User: The target is a DUF4398 domain-containing protein from a candidate division NC10 bacterium.

Target sequence: MGPAMTEEERAKKTAHLENSRTLGEQAYDDMYEKAHSPSAATACYNNAKEAFYAAINAANELGLTDEARRLEARLQHIKAVFRNQFP

Starting nanobody, numbered sequentially: QVQLVESGGGLVQAGGSLRLSCAASGRTSNILRIGWFRQAPGKERDIVAAINIYTGSTYYADSVKGRFTISRDNAKNTVYLQMNSLKPEDTAVYYCNARVEDYERPLLIDSWGQGTQVTVSS

The two are predicted to dock like this:
């Protein structure tokens, strides 16, 4: 749990977490869709990473330890897919 | 492994409706995205509609927006394509597709059904 957070601030951070997770998953799906273009696939991958970093940060600030761990594992899987399938 | 079986295709008059079903089996918990593609004779296979399992987001090709609806039943192993206001241009073989996570190699792969014919007559 970070510094004292109002109900309104907590709600806003929770929405940010969900939006960031959704953007990350969409970027990951787009990465595969763009596999024919290495530069486009890499851009999608970078967008996915940035979105997941934002989601992980939001989960940590909310004290959602299990959610943060699941997001970290998801991101590591996405990184591994990129390295294995898009080298 | 994920196996996909399509059903619900057939012959219908222009302006009519059909509902396609895709039943998924096997390692269905590994599915990232599931949807529908179609291929008319002499053309490439094109995406029609898809649903992302992680986000619930749907995608529709411009040519079918407002006419087709993709949905998932509560059992989560069957996806439907409701096709309304059908046009002769919708005539194609419709394929169910699943984008599947392989956590061991790792990589993403596509799994395909055998397809179901949809024919829309004037």
């Amino acid at each position: 749990m970070g510094p004292a957070m109002t109900e309104e601030e907590r709600a806003k951070k929770t929405a940010h977490l969900e939006n960031s997770r959704t953007l990350g998953e969409q970027a990951y799906d787009d990465m595969y869709e763009k596999a024919h273009s290495p530069s486009a696939a890499t851009a999608c991958y970078n967008n996915a990473k940035e979105a997941f970093y934002a989601a992980i940060n939001a989960a940590n600030e909310l004290g959602l330890t299990d959610e943060a761990r699941r997001l970290e594992a998801r991101l590591q899987h996405i990184k591994a897919v990129f390295r294995n399938q898009f080298p | 492994q994920v196996q996909l079986v399509e059903s619900g295709g057939g012959l219908v008059q222009a302006g009519g409706s059909l509902r396609l079903s895709c039943a998924a089996s096997g390692r269905t918990s590994n599915i990232l995205r599931i949807g529908w593609f179609r291929q008319a004779p002499g053309k490439e296979r094109d995406i029609v509609a898809a649903i992302n399992i992680y986000t619930g987001s749907t995608y529709y090709a411009d040519s079918v927006k407002g006419r087709f609806t993709i949905s998932r039943d509560n059992a989560k192993n069957t996806v439907y394509l409701q096709m309304n206001s059908l046009k002769p241009e919708d005539t194609a073989v419709y394929y169910c597709n699943a984008r599947v996570e392989d956590y061991e190699r790792p990589l993403l792969i596509d799994s395909w059904g055998q397809g179901t014919q949809v024919t829309v007559s004037s």

Advisor: Every structure and binding change here is a computed prediction, unconfirmed by measurement.

User: The first step puts tyrosine in place of the binder's Arg99 and phenylalanine in place of Tyr103. Arg99 forms salt bridges with target Asp29 and Glu33, and Tyr103 rests on target His77. What happens?

Advisor: The pair is expected to reduce affinity sharply, leaving no reliable binding geometry. Losing a positive charge beside two carboxylates is a plausible cause.

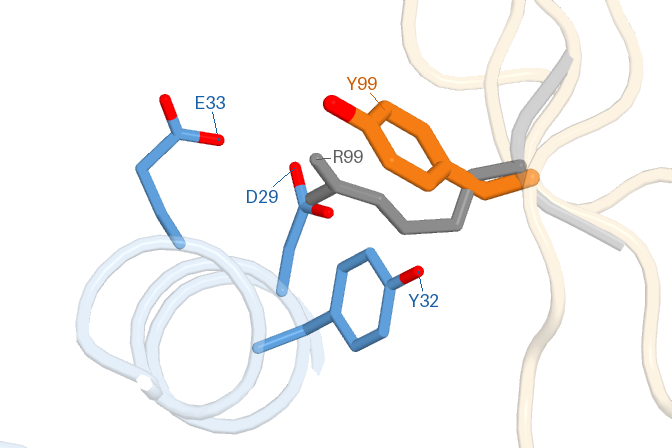
Tyrosine at 99, overlaid on the earlier pose near Asp29, Tyr32 and Glu33, with the old side chain gray, the new orange and target residues blue. Here and below, any dashes link polar atoms that lie close in one sampled model; some don't hold up in repeat predictions, and the text doesn't count them.

User: What about isoleucine in place of both Leu107 and Leu108? The first contacts target Gln85, and the second lies against target Tyr28 and Tyr32.

Advisor: A large reduction in affinity is expected, with no dependable pose. The contacts don't explain why such mild swaps cost so much.

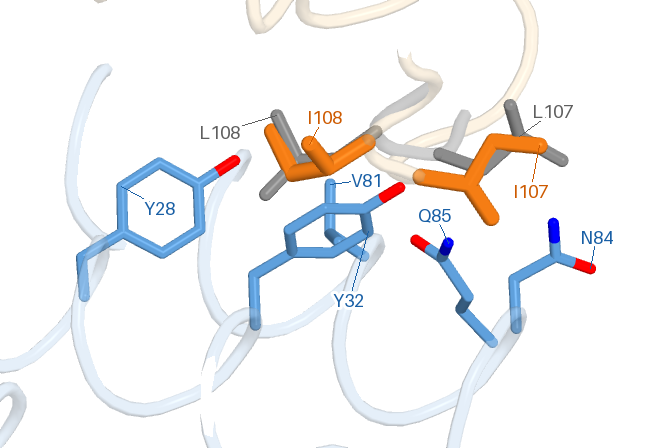
Isoleucines at 107 and 108, overlaid on the earlier pose near Tyr28, Tyr32 and Gln85.

User: Try aspartate in place of Tyr103, leucine in place of Arg105 and phenylalanine in place of Leu108. They meet target His77, Asn84 and the two tyrosines, respectively.

Advisor: These are expected to reduce affinity greatly, and placement becomes uncertain. Losing the ring at 103 or crowding 108 could be responsible.

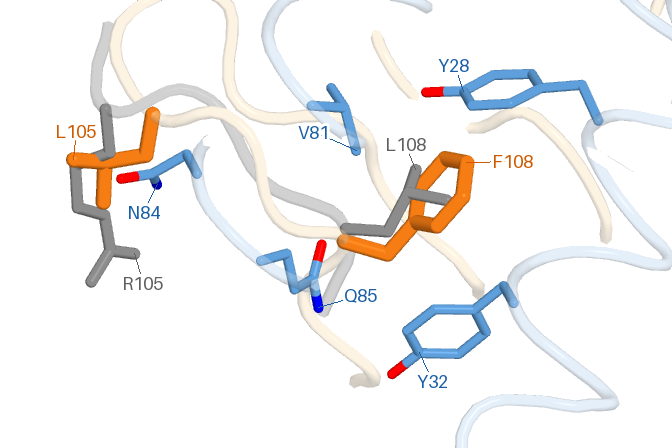
Leucine at 105 and phenylalanine at 108, overlaid on the earlier pose near Tyr28, Tyr32 and Asn84.

User: And serine in place of Arg99, with glutamate in place of Asp110? Both original residues touch target Tyr32, Asp110 through a hydrogen bond.

Advisor: Expected affinity falls steeply, without a trustworthy pose. Serine cannot replace arginine's salt bridges, which may be the problem.

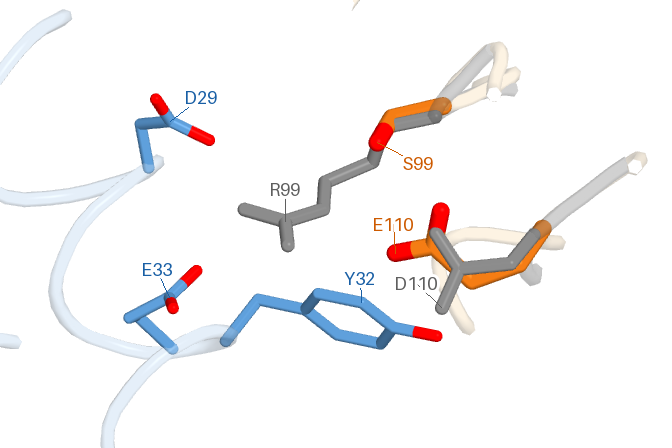
Serine at 99 and glutamate at 110, overlaid on the earlier pose near Asp29, Tyr32 and Glu33.

User: How about proline in place of Arg99 and phenylalanine in place of Tyr54, which touches target Glu25 and hydrogen-bonds to target Arg21 and Arg74?

Advisor: This is expected to reduce affinity severely, with no settled pose. Every loss of Arg99 has gone this way, suggesting its charge matters, though it never changes alone.

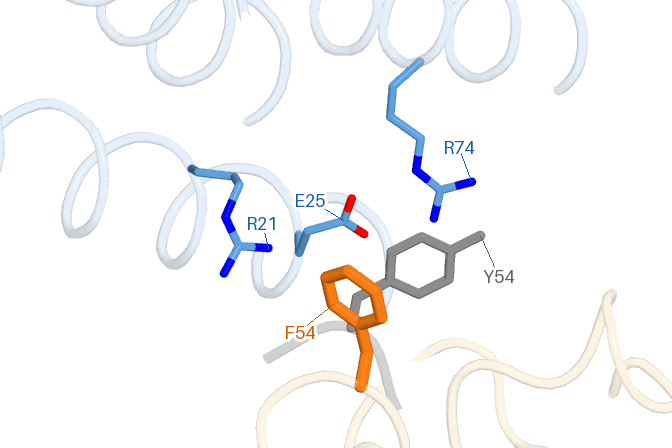
Phenylalanine at 54, overlaid on the earlier pose near Arg21, Glu25 and Arg74.

User: Suppose we put lysine in place of Asp102 and phenylalanine in place of Tyr103. Asp102 only grazes target His77, where Tyr103 rests.

Advisor: Affinity is expected to drop, though less drastically, and the pose is uncertain. A positive charge near target Arg74 may be unwelcome, or the tyrosine hydroxyl may be missed.

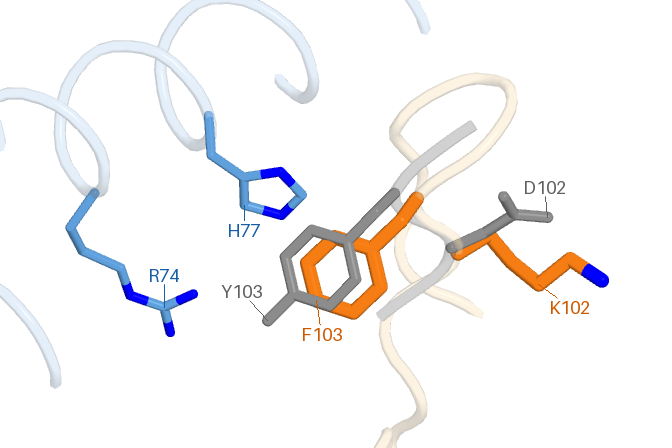
Lysine at 102 and phenylalanine at 103, with Arg74 and His77.

User: What of proline in place of Glu101 and isoleucine in place of Leu107, beside target Gln85? Glu101 hydrogen-bonds to target Tyr28 and His77 and forms a salt bridge with Arg74.

Advisor: They are expected to reduce affinity heavily, and no clear pose emerges. Proline's side chain can make none of those polar bonds, a likely reason.

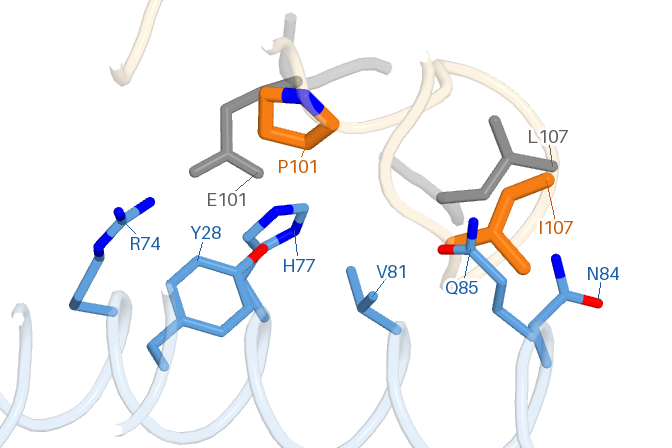
Proline at 101 and isoleucine at 107, overlaid on the earlier pose near Tyr28, Arg74, His77 and Gln85.

User: Now take leucine in place of Tyr54, isoleucine in place of Thr55 and isoleucine in place of Leu107. In CDR2, Tyr54 bonds to target Arg21 and Arg74, and Thr55 touches target Thr22 and Glu25.

Advisor: The trio is expected to enhance affinity and becomes the working design. Leu54 gives up those bonds, but Ile55 extends to target Gln26, Ile107 keeps Gln85, and Leu108 gains Val81. Broader nonpolar contact may help, though no single swap can be credited.

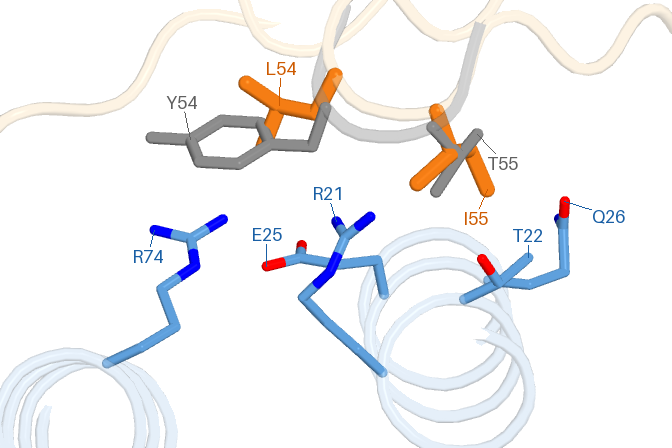
Leucine at 54 and isoleucine at 55, with Arg21, Thr22, Glu25, Gln26 and Arg74.

User: From there, what about threonine in place of Ile55 and proline in place of Glu101? These touch the target's Thr22 to Gln26 stretch and its Tyr28, Arg74 and His77 cluster, respectively.

Advisor: A steep reduction in affinity is expected, with no credible pose. Threonine was compatible with the starting pose, so suspicion falls on the lost carboxylate.

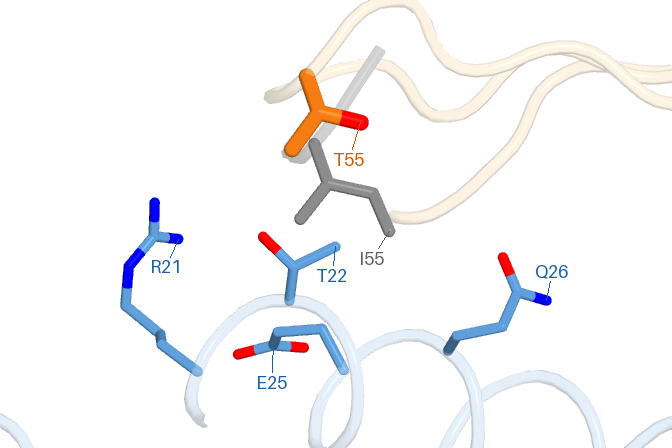
Threonine at 55, overlaid on the earlier pose near Thr22, Glu25 and Gln26.

User: And arginine in place of Ser57, with isoleucine in place of Leu108? Ser57 hydrogen-bonds to target Gln26, and Leu108 sits against target Tyr28, Tyr32 and Val81.

Advisor: Affinity is expected to stay about level, so neither is kept. Arg57 retains the bond and leans on Gln26, while Ile108 makes leucine's contacts. The interface probably changes too little to matter.

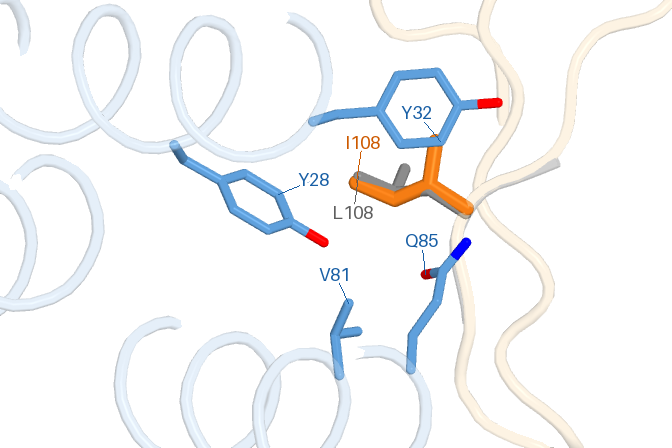
Isoleucine at 108, with Tyr28, Tyr32, Val81 and Gln85.

User: Consider histidine in place of Ile55, beside target Thr22, Glu25 and Gln26, and arginine in place of Pro106, which lies on target His77, Ala80 and Val81.

Advisor: These are expected to reduce affinity markedly, leaving the pose unresolved. Both bring larger, polar groups to spots that may prefer compact ones.

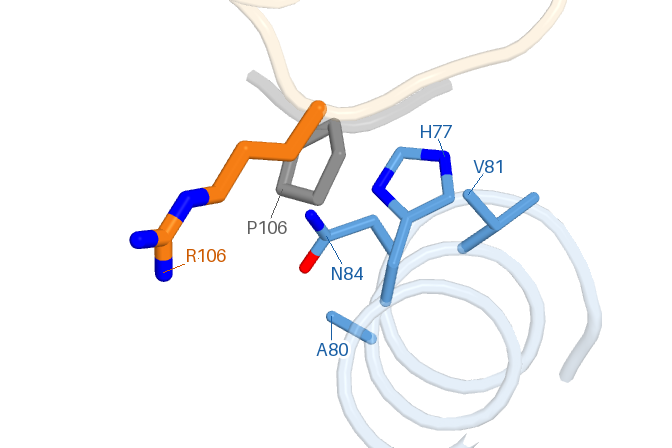
Arginine at 106, overlaid on the earlier pose near His77, Ala80, Val81 and Asn84.

User: What about isoleucine in place of both Leu54 and Leu108? Leu54 just brushes target Glu25 and Arg74, while Leu108 meets the target's two tyrosines and Val81.

Advisor: This is expected to enhance affinity, and both join the working design. Ile54 settles against Glu25, Ile108 keeps the same partners, and Glu101 regains nonpolar contact with Tyr28. A closer fit at 54 may be the reason. Isoleucines at 107 and 108 now coexist, so their earlier cost seems to depend on context.

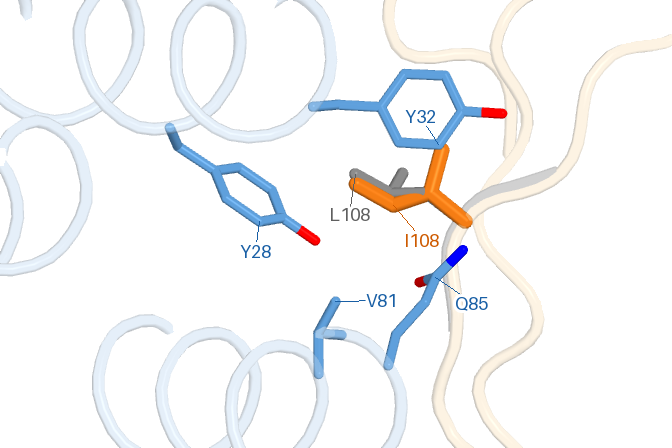
Isoleucine at 108, with Tyr28, Tyr32, Val81 and Gln85.

User: Try tyrosine in place of Glu101, the partner of target Tyr28, Arg74 and His77, and leucine in place of Arg105, whose backbone bonds to target Asn84.

Advisor: Expected affinity plunges, and the binder has no reliable placement. Removing the charge at 101 is again a likely cause, though Leu105 may contribute.

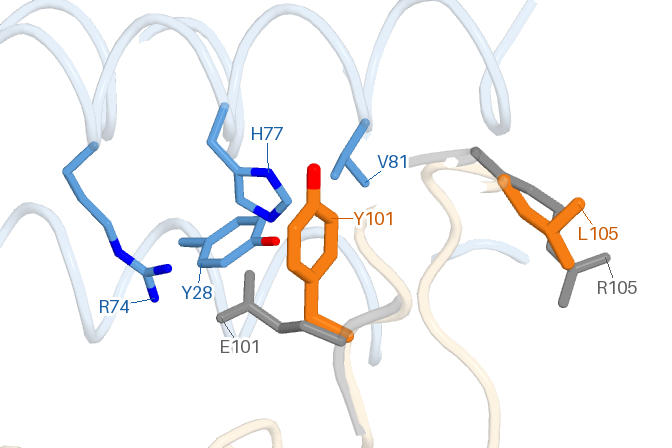
Tyrosine at 101 and leucine at 105, overlaid on the earlier pose near Tyr28, Arg74 and His77.

User: And aspartate in place of Glu101, at that same cluster, with glutamate in place of Asp110, which bonds to target Tyr32?

Advisor: Together they are expected to enhance affinity, and both enter the working design. Asp101 keeps its polar bonds and also presses against His77, while Glu110 holds Tyr32. Tyr103 gains a hydrogen bond to target Arg74, though Arg99 loses one to the backbone of target Asp29. Keeping the charges while changing their reach may improve the fit.

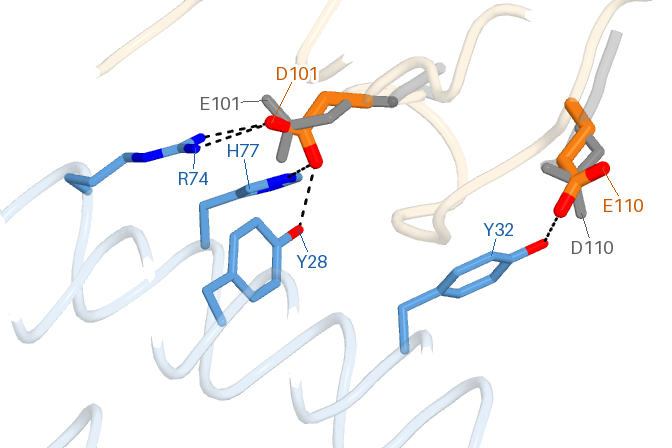
Aspartate at 101 and glutamate at 110, with Tyr28, Tyr32, Arg74 and His77.

User: How about leucine in place of Ile54, against target Glu25, and valine in place of Pro106, against target Ala80?

Advisor: Little change in affinity is expected, so the working design stands. Leu54 still meets Glu25 and Val106 adds target Val81, but Arg105 loses its backbone bond to target Asn84. These may offset each other.

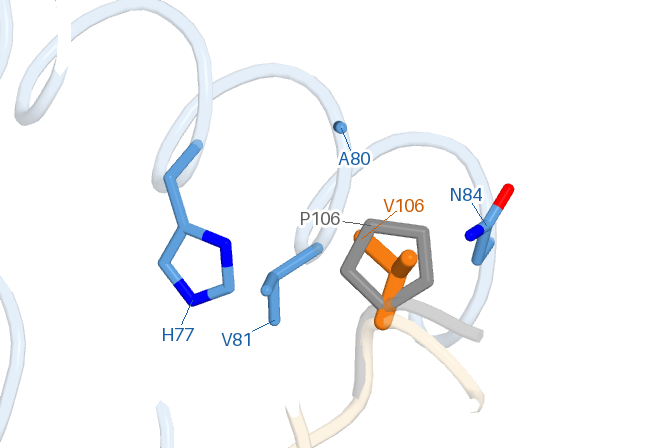
Valine at 106, with His77, Ala80, Val81 and Asn84.

User: What about tryptophan in place of Leu32, proline in place of Ser57 and phenylalanine in place of Tyr103? Leu32 touches target Tyr28, Ser57 skims Gln26, and Tyr103 meets Arg74 and His77.

Advisor: They are expected to reduce affinity greatly. The binder shifts: Trp32 adds target Asp29, Pro57 has no stable contact, Phe103 loses the Arg74 bond, and Glu110 loses its bond to target Tyr32. Tryptophan's bulk and the missing hydroxyl could both contribute.

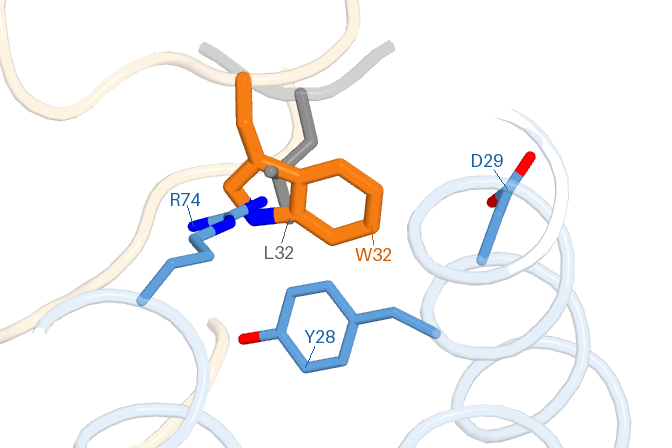
Tryptophan at 32, with Tyr28, Asp29 and Arg74.

User: Which design comes out best, and what does this target want?

Advisor: The best carries Ile54, Ile55, Asp101, Ile107, Ile108 and Glu110. It is expected to enhance affinity greatly over the start, and its modelled interface is well defined.

Its sequence: QVQLVESGGGLVQAGGSLRLSCAASGRTSNILRIGWFRQAPGKERDIVAAINIIIGSTYYADSVKGRFTISRDNAKNTVYLQMNSLKPEDTAVYYCNARVDDYERPIIIESWGQGTQVTVSS

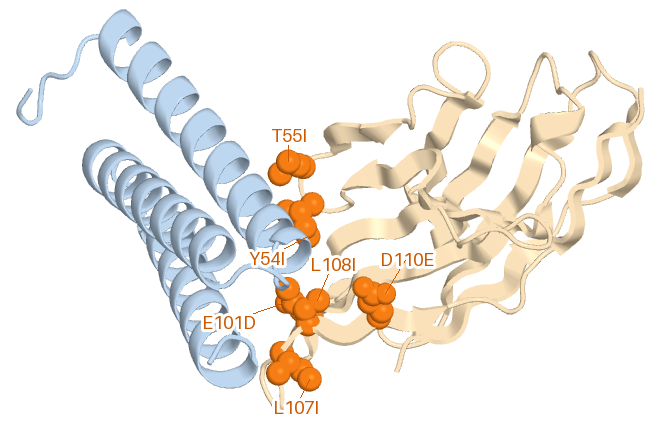
The final complex, target pale blue and binder pale orange, with changed side chains as orange spheres.

The predictions favor complementary charges on this helical surface: binder Arg33 and Arg99 facing target Glu33, with Arg99 also reaching Asp29, and a carboxylate at 101 for target Tyr28, Arg74 and His77. Tyrosine at 103 and an acid at 110 supply hydrogen bonds to target Arg74 and Tyr32.

Around these, they favor medium aliphatic side chains at 54 and 55 near target Glu25, at 107 by Gln85, and at 108 against Tyr28, Tyr32 and Val81, with proline or valine at 106 over Ala80.

They disfavor removing the charge at 99 or 101, replacing Tyr103, and adding bulk at 32, 106 or 108, although each warning rests on swaps made in combination.